Client: The target is the Holliday junction branch migration complex subunit RuvA from Candidatus Roizmanbacteria.

Target sequence: MIGKIKGTVSEIDGNEVLIETVSGLFYKVYFTNALLETIVENDEVEVYTYHLIREDSQMLFGFEHKKEYRLFELLLTVQGVGPKSAFMIVSESTGDKIINAVRQNDHAYFTRIKGLGKKTALKIILELSQKFHSEFTLLPDIPFSNEDQTVHDALLSLGFESKDIGDILSKISKDASIEDKLKEAIGLISSRT

Starting minibinder: PSFYAKLFYKLVRKNGKKGAQRFINFFKIAYFNGVFSDESEDEAVDLYLKAEAVDNGDFDVLN

Folding the sequences together gives this model.
């Protein structure tokens, strides 16, 4: 695993920078647009790297500051955000702008980034919003199964009463997927009106 | 119409913005608990975006 590279800029080809180290090894590192604007050939650089290892390829993504690397790692935790998408977001933005866009529920901010669709933009907003509030540890301490609690909470969110939910929870199929259980529960509780 | 579409339009038809808010909250619970299959998730995302628009006063998205 390669965590940082210190060396001299040997070649620049678009976003690909070839870094000569004192060991004589040359590393190909993808730079952000912001970092590219600050360097020329023969500059000394020190970059944080994310080492992407695939079965048939390896890539190094380079960041000038630890905060950019930490933002990249945070974005990787979002469902549907891969390393290339996360790097594109960090290349087109800053942590402050991303935090503000999440706080403002600004979907358009993310969909302006090439290769990001509305589904991925929503997931970024939802999951980062949750992480910014994840320090709330005051969830109900009720030892249900995760699926029974999920059905219960989903029906509450739709406006049904706890007494009606309790009555139907024993009637839903136990062998179905959580999605099919939830659909059955909604059907049963809705028919009681 | 699909199951989630029927649920969404019933909530909004009955309660307007409050119905949209209920769908938003329902979606978050289902999403974070891994309820949606891959195919239903795409539709649920589209409905969520409509619910947000309705909650912001844009009822044209229902057409």
């Amino acid at each position: 695993m390669i965590g940082k590279i210190k060396g001299t800029v040997s070649e620049i080809d678009g976003n690909e920078v070839l870094i000569e180290t004192v060991s004589g090894l040359f590393y190909k590192v993808y730079f952000t647009n912001a970092l590219l604007e600050t360097i020329v050939e023969n500059d000394e650089v020190e970059v944080y790297t994310y080492h992407l290892i695939r079965e048939d390829s390896q890539m190094l993504f380079g960041f000038e500051h630890k905060k950019e690397y930490r933002l990249f790692e945070l974005l990787l935790t979002v469902q549907g955000v891969g390393p290339k998408s996360a790097f594109m977001i960090v290349s087109e933005s800053t942590g402050d702008k991303i935090i503000n866009a999440v706080r403002q529920n600004d979907h358009a901010y993310f969909t302006r980034i090439k290769g990001l669709g509305k589904k991925t933009a929503l997931k970024i907003i939802l999951e980062l919003s949750q992480k910014f509030h994840s320090e709330f540890t005051l969830l109900p301490d009720i030892p249900f199964s995760n699926e029974d609690q999920t059905v219960h909470d989903a029906l509450l969110s739709l406006g049904f009463e706890s007494k009606d939910i309790g009555d139907i929870l024993s009637k839903i199929s136990k062998d179905a997927s959580i999605e099919d259980k939830l659909k059955e529960a909604i059907g049963l509780i809705s028919s009681r009106t | 119409p699909s199951f989630y579409a029927k649920l969404f339009y019933k909530l909004v038809r009955k309660n307007g913005k409050k119905g949209a808010q209920r769908f938003i909250n329902f979606f978050k619970i289902a999403y974070f608990n891994g309820v949606f299959s891959d195919e239903s998730e795409d539709e649920a995302v589209d409905l969520y975006l409509k619910a947000e628009a309705v909650d912001n006063g844009d009822f044209d998205v229902l057409n």

Consultant: The structures and outcomes here all come from a structural model, so they are plausible predictions that no experiment has checked.

Client: What does D to R at position 55 of the binder do?

Consultant: D55, in the third helix, has no lasting contact with the target. The mutant ranks about the same, so it is set aside. R55 only grazes target N105, probably too lightly for the reversed charge to matter.

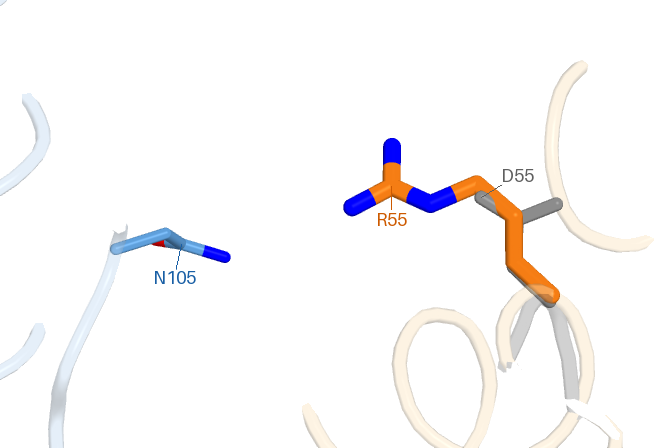
D to R at position 55 near target N105, with the old side chain gray, the new one orange and target residues blue. Here and below, any dashes link polar atoms that lie close in one sampled model; the discussion ignores those that don't recur across predictions.

Client: How about V to P at position 35 with S to D at position 40?

Consultant: V35, in a loop, rests against target I178 and E179, and S40, in the third helix, hydrogen-bonds to E179. The pair is predicted to be severely damaging, and no reliable binding arrangement emerges. Proline may distort the loop, or aspartate may repel E179, but the effects cannot be separated.

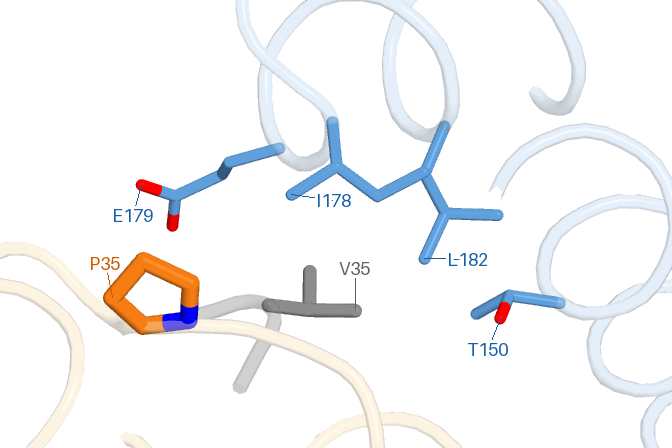
V to P at position 35, overlaid on the earlier pose beside target I178 and E179.

Client: And V to R at position 35 with L to E at position 49?

Consultant: Besides V35, this replaces L49, a third-helix residue lying against target K118. By the model, the mutant is far less likely to bind, and its placement is uncertain. Both mutations put a charge where a nonpolar contact was, and either could be responsible.

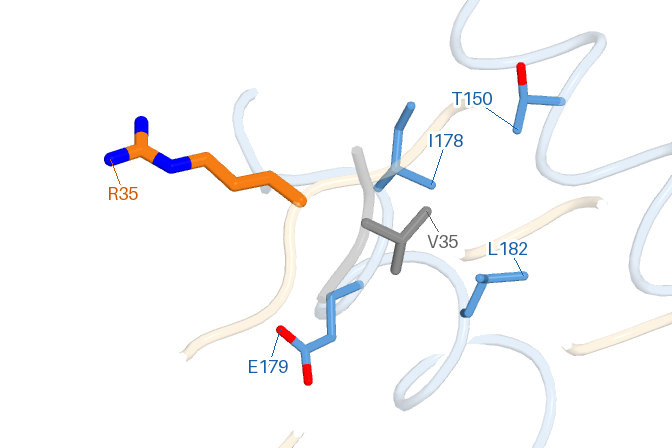
V to R at position 35, with target T150, I178, E179 and L182.

Client: What happens with N to H at position 33?

Consultant: N33, in the second helix, touches target T150 and hydrogen-bonds to it. The mutation is predicted to be tolerated, with no gain, and is not kept. H33 holds the contact without the bond, suggesting that this bond contributes little.

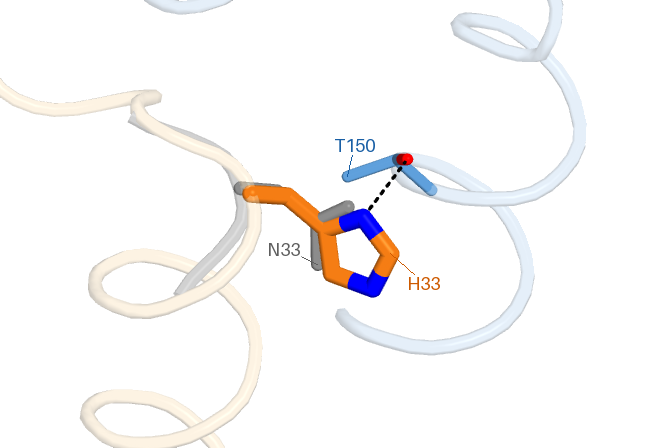
N to H at position 33, with target T150.

Client: What about R to Q at position 22?

Consultant: R22, also in the second helix, lies against target L158 and G159. The ranking hardly moves, so R22 stays. Q22 gives up G159 but still touches L158 and hydrogen-bonds to its backbone, while binder L11 also reaches L158. The gains and loss may cancel.

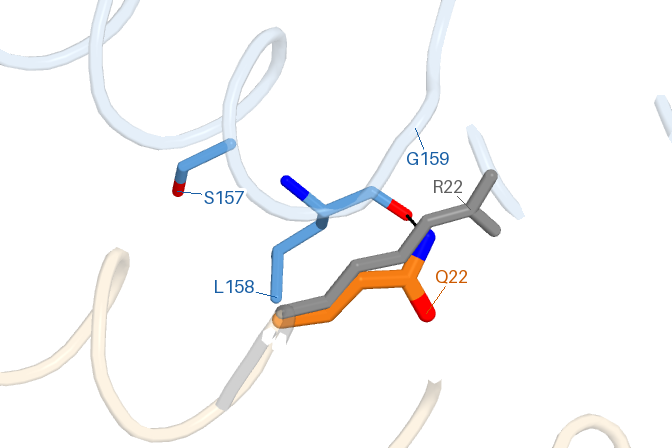
R to Q at position 22, with target S157, L158 and G159.

Client: And N to D at position 56?

Consultant: N56, in the third helix, makes no consistent target contact. This mutant ranks better and becomes the best design so far. D56 makes none either, and binder F32 loses its contact with target E127, so the contacts leave the gain unexplained.

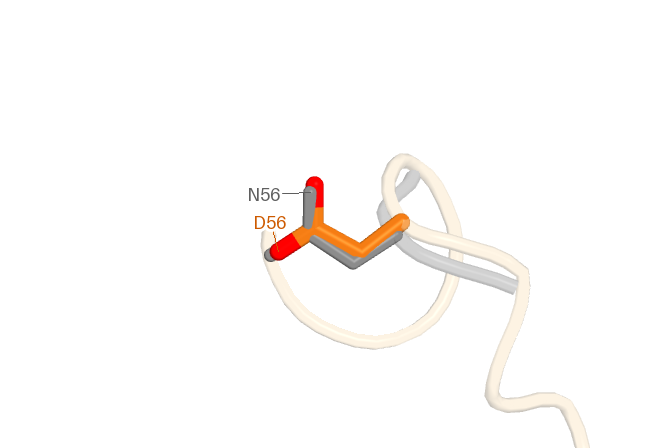
N to D at position 56, with no target residue near enough to show.

Client: Building on that, what does P to M at position 1 do?

Consultant: P1 sits at the binder's tip, without a stable hold on the target. The swap is predicted to be harmless but no improvement, and is dropped. M1 finds no partner either, which probably explains the indifference.

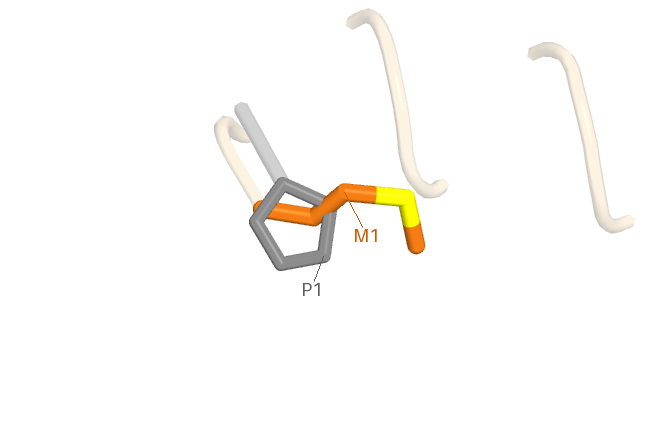
P to M at position 1, with no target residue in range.

Client: How does V to K at position 45 fare?

Consultant: V45, in the third helix, nestles against target K119 and L122. The mutation is predicted to be advantageous and joins D56 in the best design so far. K45 has no persistent contact, but the binder shifts. Its Y31 loses a hydrogen bond to target E127 and meets R70, while its F32 leaves target L126 and Q130 for I99 and F132. Lysine near K119 may disfavor the old pose, letting F32 find more nonpolar surroundings.

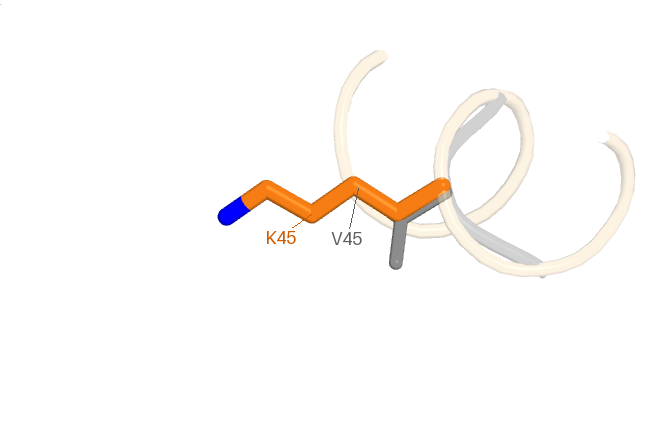
V to K at position 45, with the old binder overlaid on the new pose and no target residue close by.

Client: What about A to V at position 30 with D to S at position 46?

Consultant: Neither A30, in the second helix, nor D46, in the third, regularly touches the target. Together the mutations make the binder more likely to bind, by the model, and both carry into the best design so far. V30 reaches target L182, while S46 stays out of contact. The pose moves again, parting binder R22 from target G159 and binder F32 from target F132. The added nonpolar contact may help, but neither mutation can be credited alone.

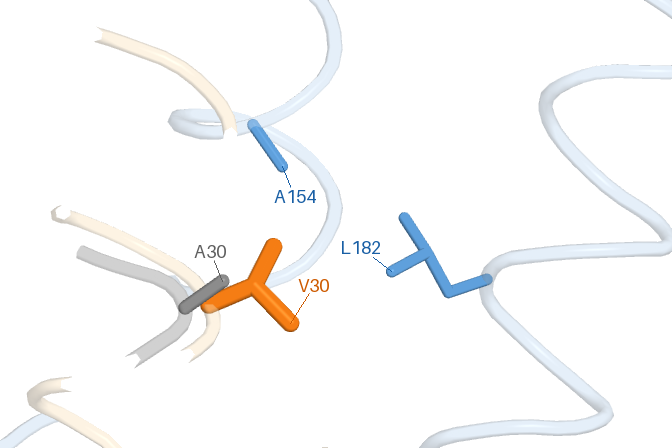
A to V at position 30, with target A154 and L182.

Client: And V to A at position 35, by itself?

Consultant: V35 still rests on target I178 and E179. Trimming it is predicted to be very harmful. A35 keeps only I178, and the binder slides. Its F26 loses target I186, although its I29 and F32 pick up target F136 and L74. Valine's size and branched shape seem to seat this loop, which would also fit the proline and arginine mutants.

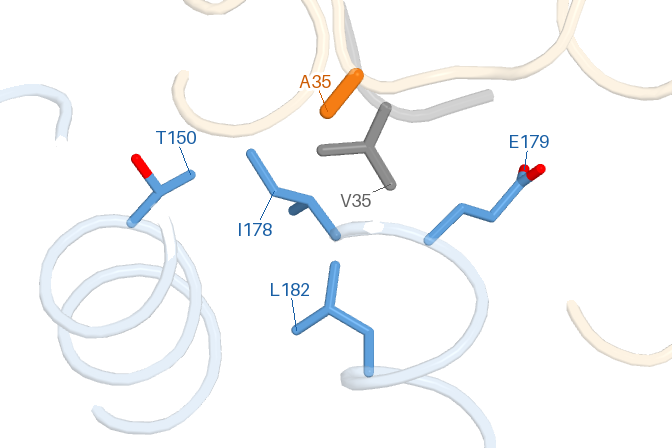
V to A at position 35, with target T150, I178, E179 and L182.

Client: What does L to W at position 7 do?

Consultant: L7, in the first helix, fits against target L158 and I186. The mutant ranks worse. W7 keeps I186 and reaches target F160 and S190, but loses L158. The broad ring probably suits this spot less well than leucine does.

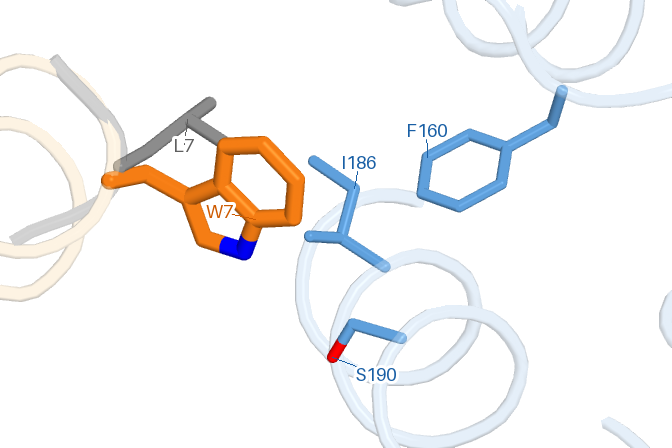
L to W at position 7, with the old binder superimposed, near target F160, I186 and S190.

Client: How about F to E at position 3 with N to D at position 33?

Consultant: F3, in the first helix, covers target K183 and I186. N33 touches target T150 and now hydrogen-bonds to the backbone of S145. The model makes this mutant much less likely to bind. E3 retains only K183, and D33 bonds to T150 instead of S145. Binder Y4 reaches target I186, and binder K10 bonds to target T193 and the S190 backbone, apparently without compensating. Losing the ring or the S145 bond could each contribute.

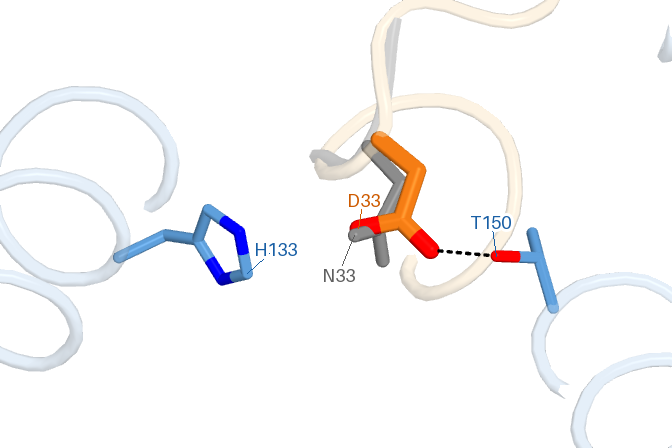
N to D at position 33, with the old binder superimposed, near target H133 and T150.

Client: And N to F at position 25?

Consultant: N25, in the second helix, just brushes target S157. The mutation is predicted to be harmful. F25 makes fuller contact with S157, but a small polar residue presumably offers a large nonpolar ring little in return.

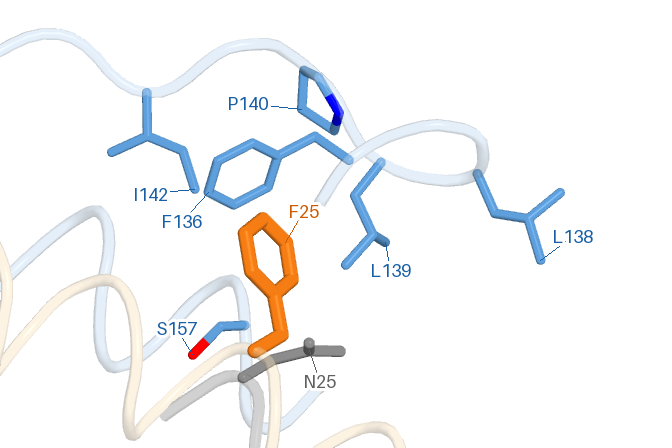
N to F at position 25, with target S157 and neighbors including F136, L139 and I142.

Client: What happens with F to A at position 3?

Consultant: This removes the ring lying over target K183 and I186, and the design ranks worse. A3 touches only K183. Binder Y4 moves onto I186 and binder K10 bonds to the target's S190 backbone, yet these seem poor substitutes. As with glutamate, position 3 no longer covers the nonpolar I186.

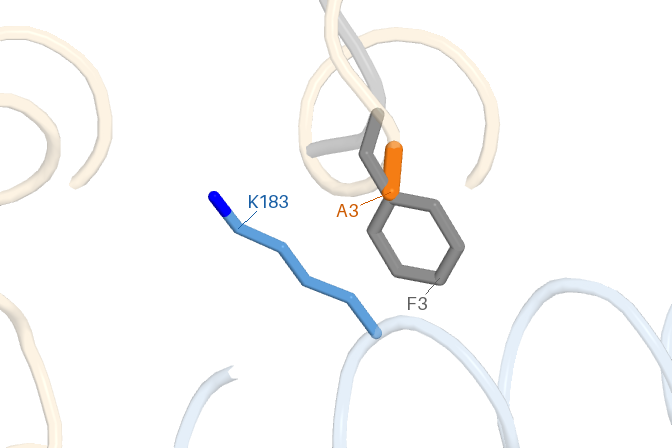
F to A at position 3, with the old binder superimposed, near target K183.

Client: And F to W at position 3?

Consultant: The same ring on target K183 and I186 is now enlarged, which is predicted to be highly damaging. W3 keeps both contacts, adds target L182 and E179, and hydrogen-bonds to E179. However, the pose shifts, and binder Y4 loses both K183 and E179, including its hydrogen bond. Tryptophan appears to crowd out its neighbor, so more contacts at one position need not improve the interface.

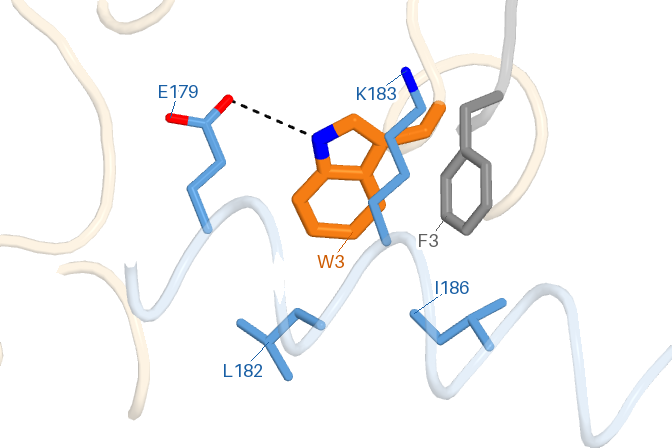
F to W at position 3, with target E179, L182, K183 and I186.

Client: What about S to I at position 37?

Consultant: S37, in the loop before the third helix, hydrogen-bonds to target E179 through both backbone and side chain. The mutant ranks far worse, and the model cannot place it with confidence. Isoleucine lacks the hydroxyl, and its bulk may also keep the backbone from approaching E179.

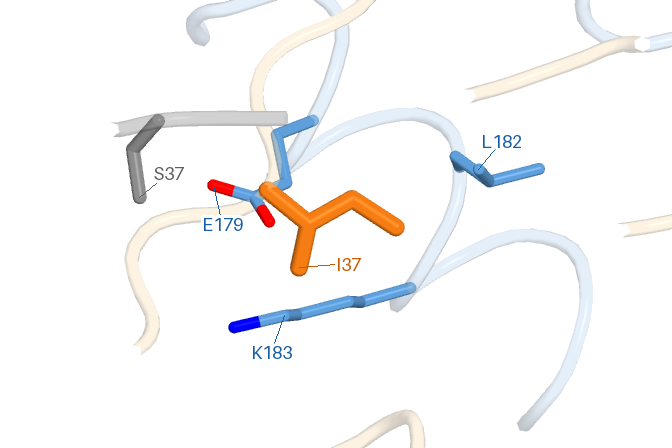
S to I at position 37, overlaid on the earlier pose beside target E179, L182 and K183.

Client: How does F to W at position 32 fare?

Consultant: F32, in the second helix, sits against target I99 and F144. Tryptophan is predicted to be tolerated without advantage, so F32 remains. W32 adds target L74, L139, I142 and P143 and bonds to the I142 backbone, while binder N33 gains a bond to target S145. There seems to be room here, though why the extra contacts bring no gain is unclear.

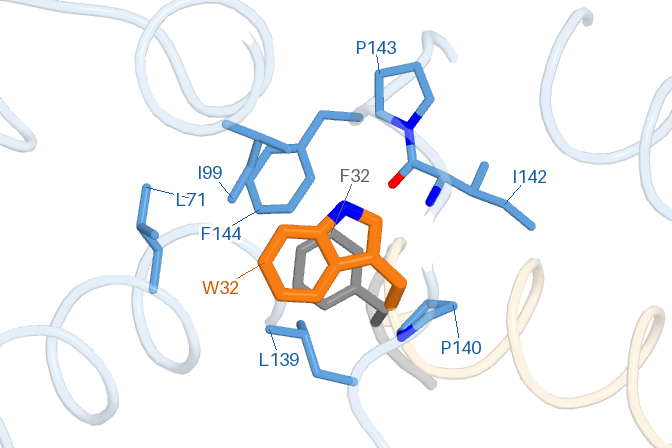
F to W at position 32, with target residues including I99, L139, I142, P143 and F144.

Client: What does N to H at position 33 do in the best design so far?

Consultant: Here N33 touches target T150 and bonds to the S145 backbone. This time the mutant is less likely to bind, by the model. H33 keeps T150 but lacks that bond, while binder R22 and F32 regain target G159 and F132. The S145 bond probably matters more than the earlier one to T150, so a mutation's effect can depend on the pose.

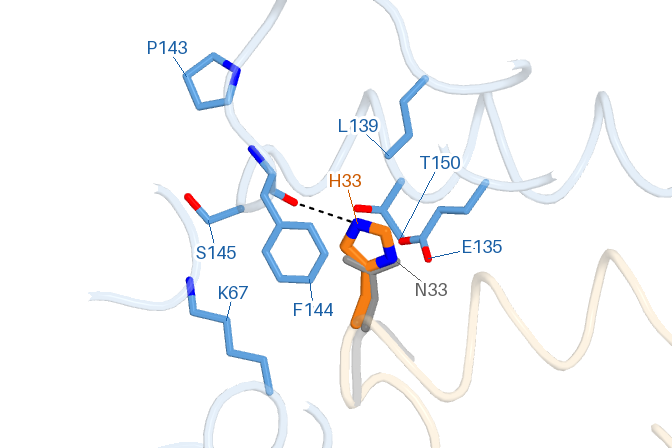
N to H at position 33, with target residues including F144, S145 and T150.

Client: Which design is best overall?

Consultant: The one combining A to V at position 30, V to K at position 45, D to S at position 46 and N to D at position 56. It ranks far better than the start, and its interface is predicted with confidence.

Final sequence: PSFYAKLFYKLVRKNGKKGAQRFINFFKIVYFNGVFSDESEDEAKSLYLKAEAVDDGDFDVLN

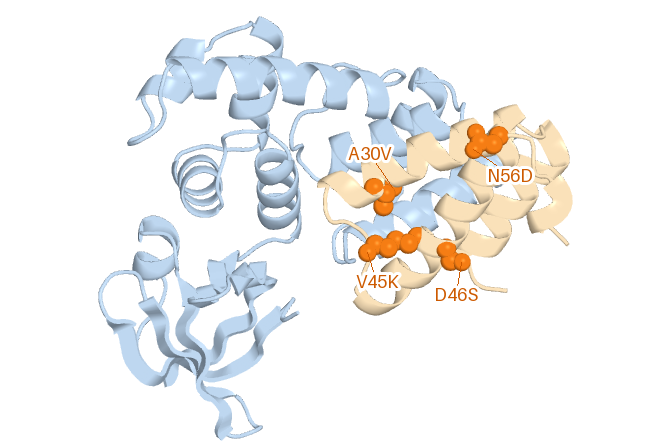
The final complex, with the target pale blue, the binder pale orange and the mutated side chains as orange spheres.

Client: So what does this target want from a binder?

Consultant: The predictions favor well-fitted nonpolar side chains against target A154, L158, I178, L182 and I186, supplied by binder F3, L7, F26, I29, V30 and V35. Position 3 does best with phenylalanine, 7 with leucine and 35 with valine. Position 32 accepts either phenylalanine or tryptophan against target I99 and F144.

Around that core, they favor hydrogen bonds from binder Y4, S37 and S40 to target E179, and from binder N33 to the target's S145 backbone. Binder D38 forms a salt bridge with target K66, binder E41 with K66 and R70, and binder Y31 hydrogen-bonds to R70, though these three positions are never varied. K45 and D56 are favored despite lacking steady contacts.

The model argues against shrinking positions 3 or 35, putting tryptophan at 3 or 7, and replacing the small polar residues at 25, 33 or 37 with bulkier ones.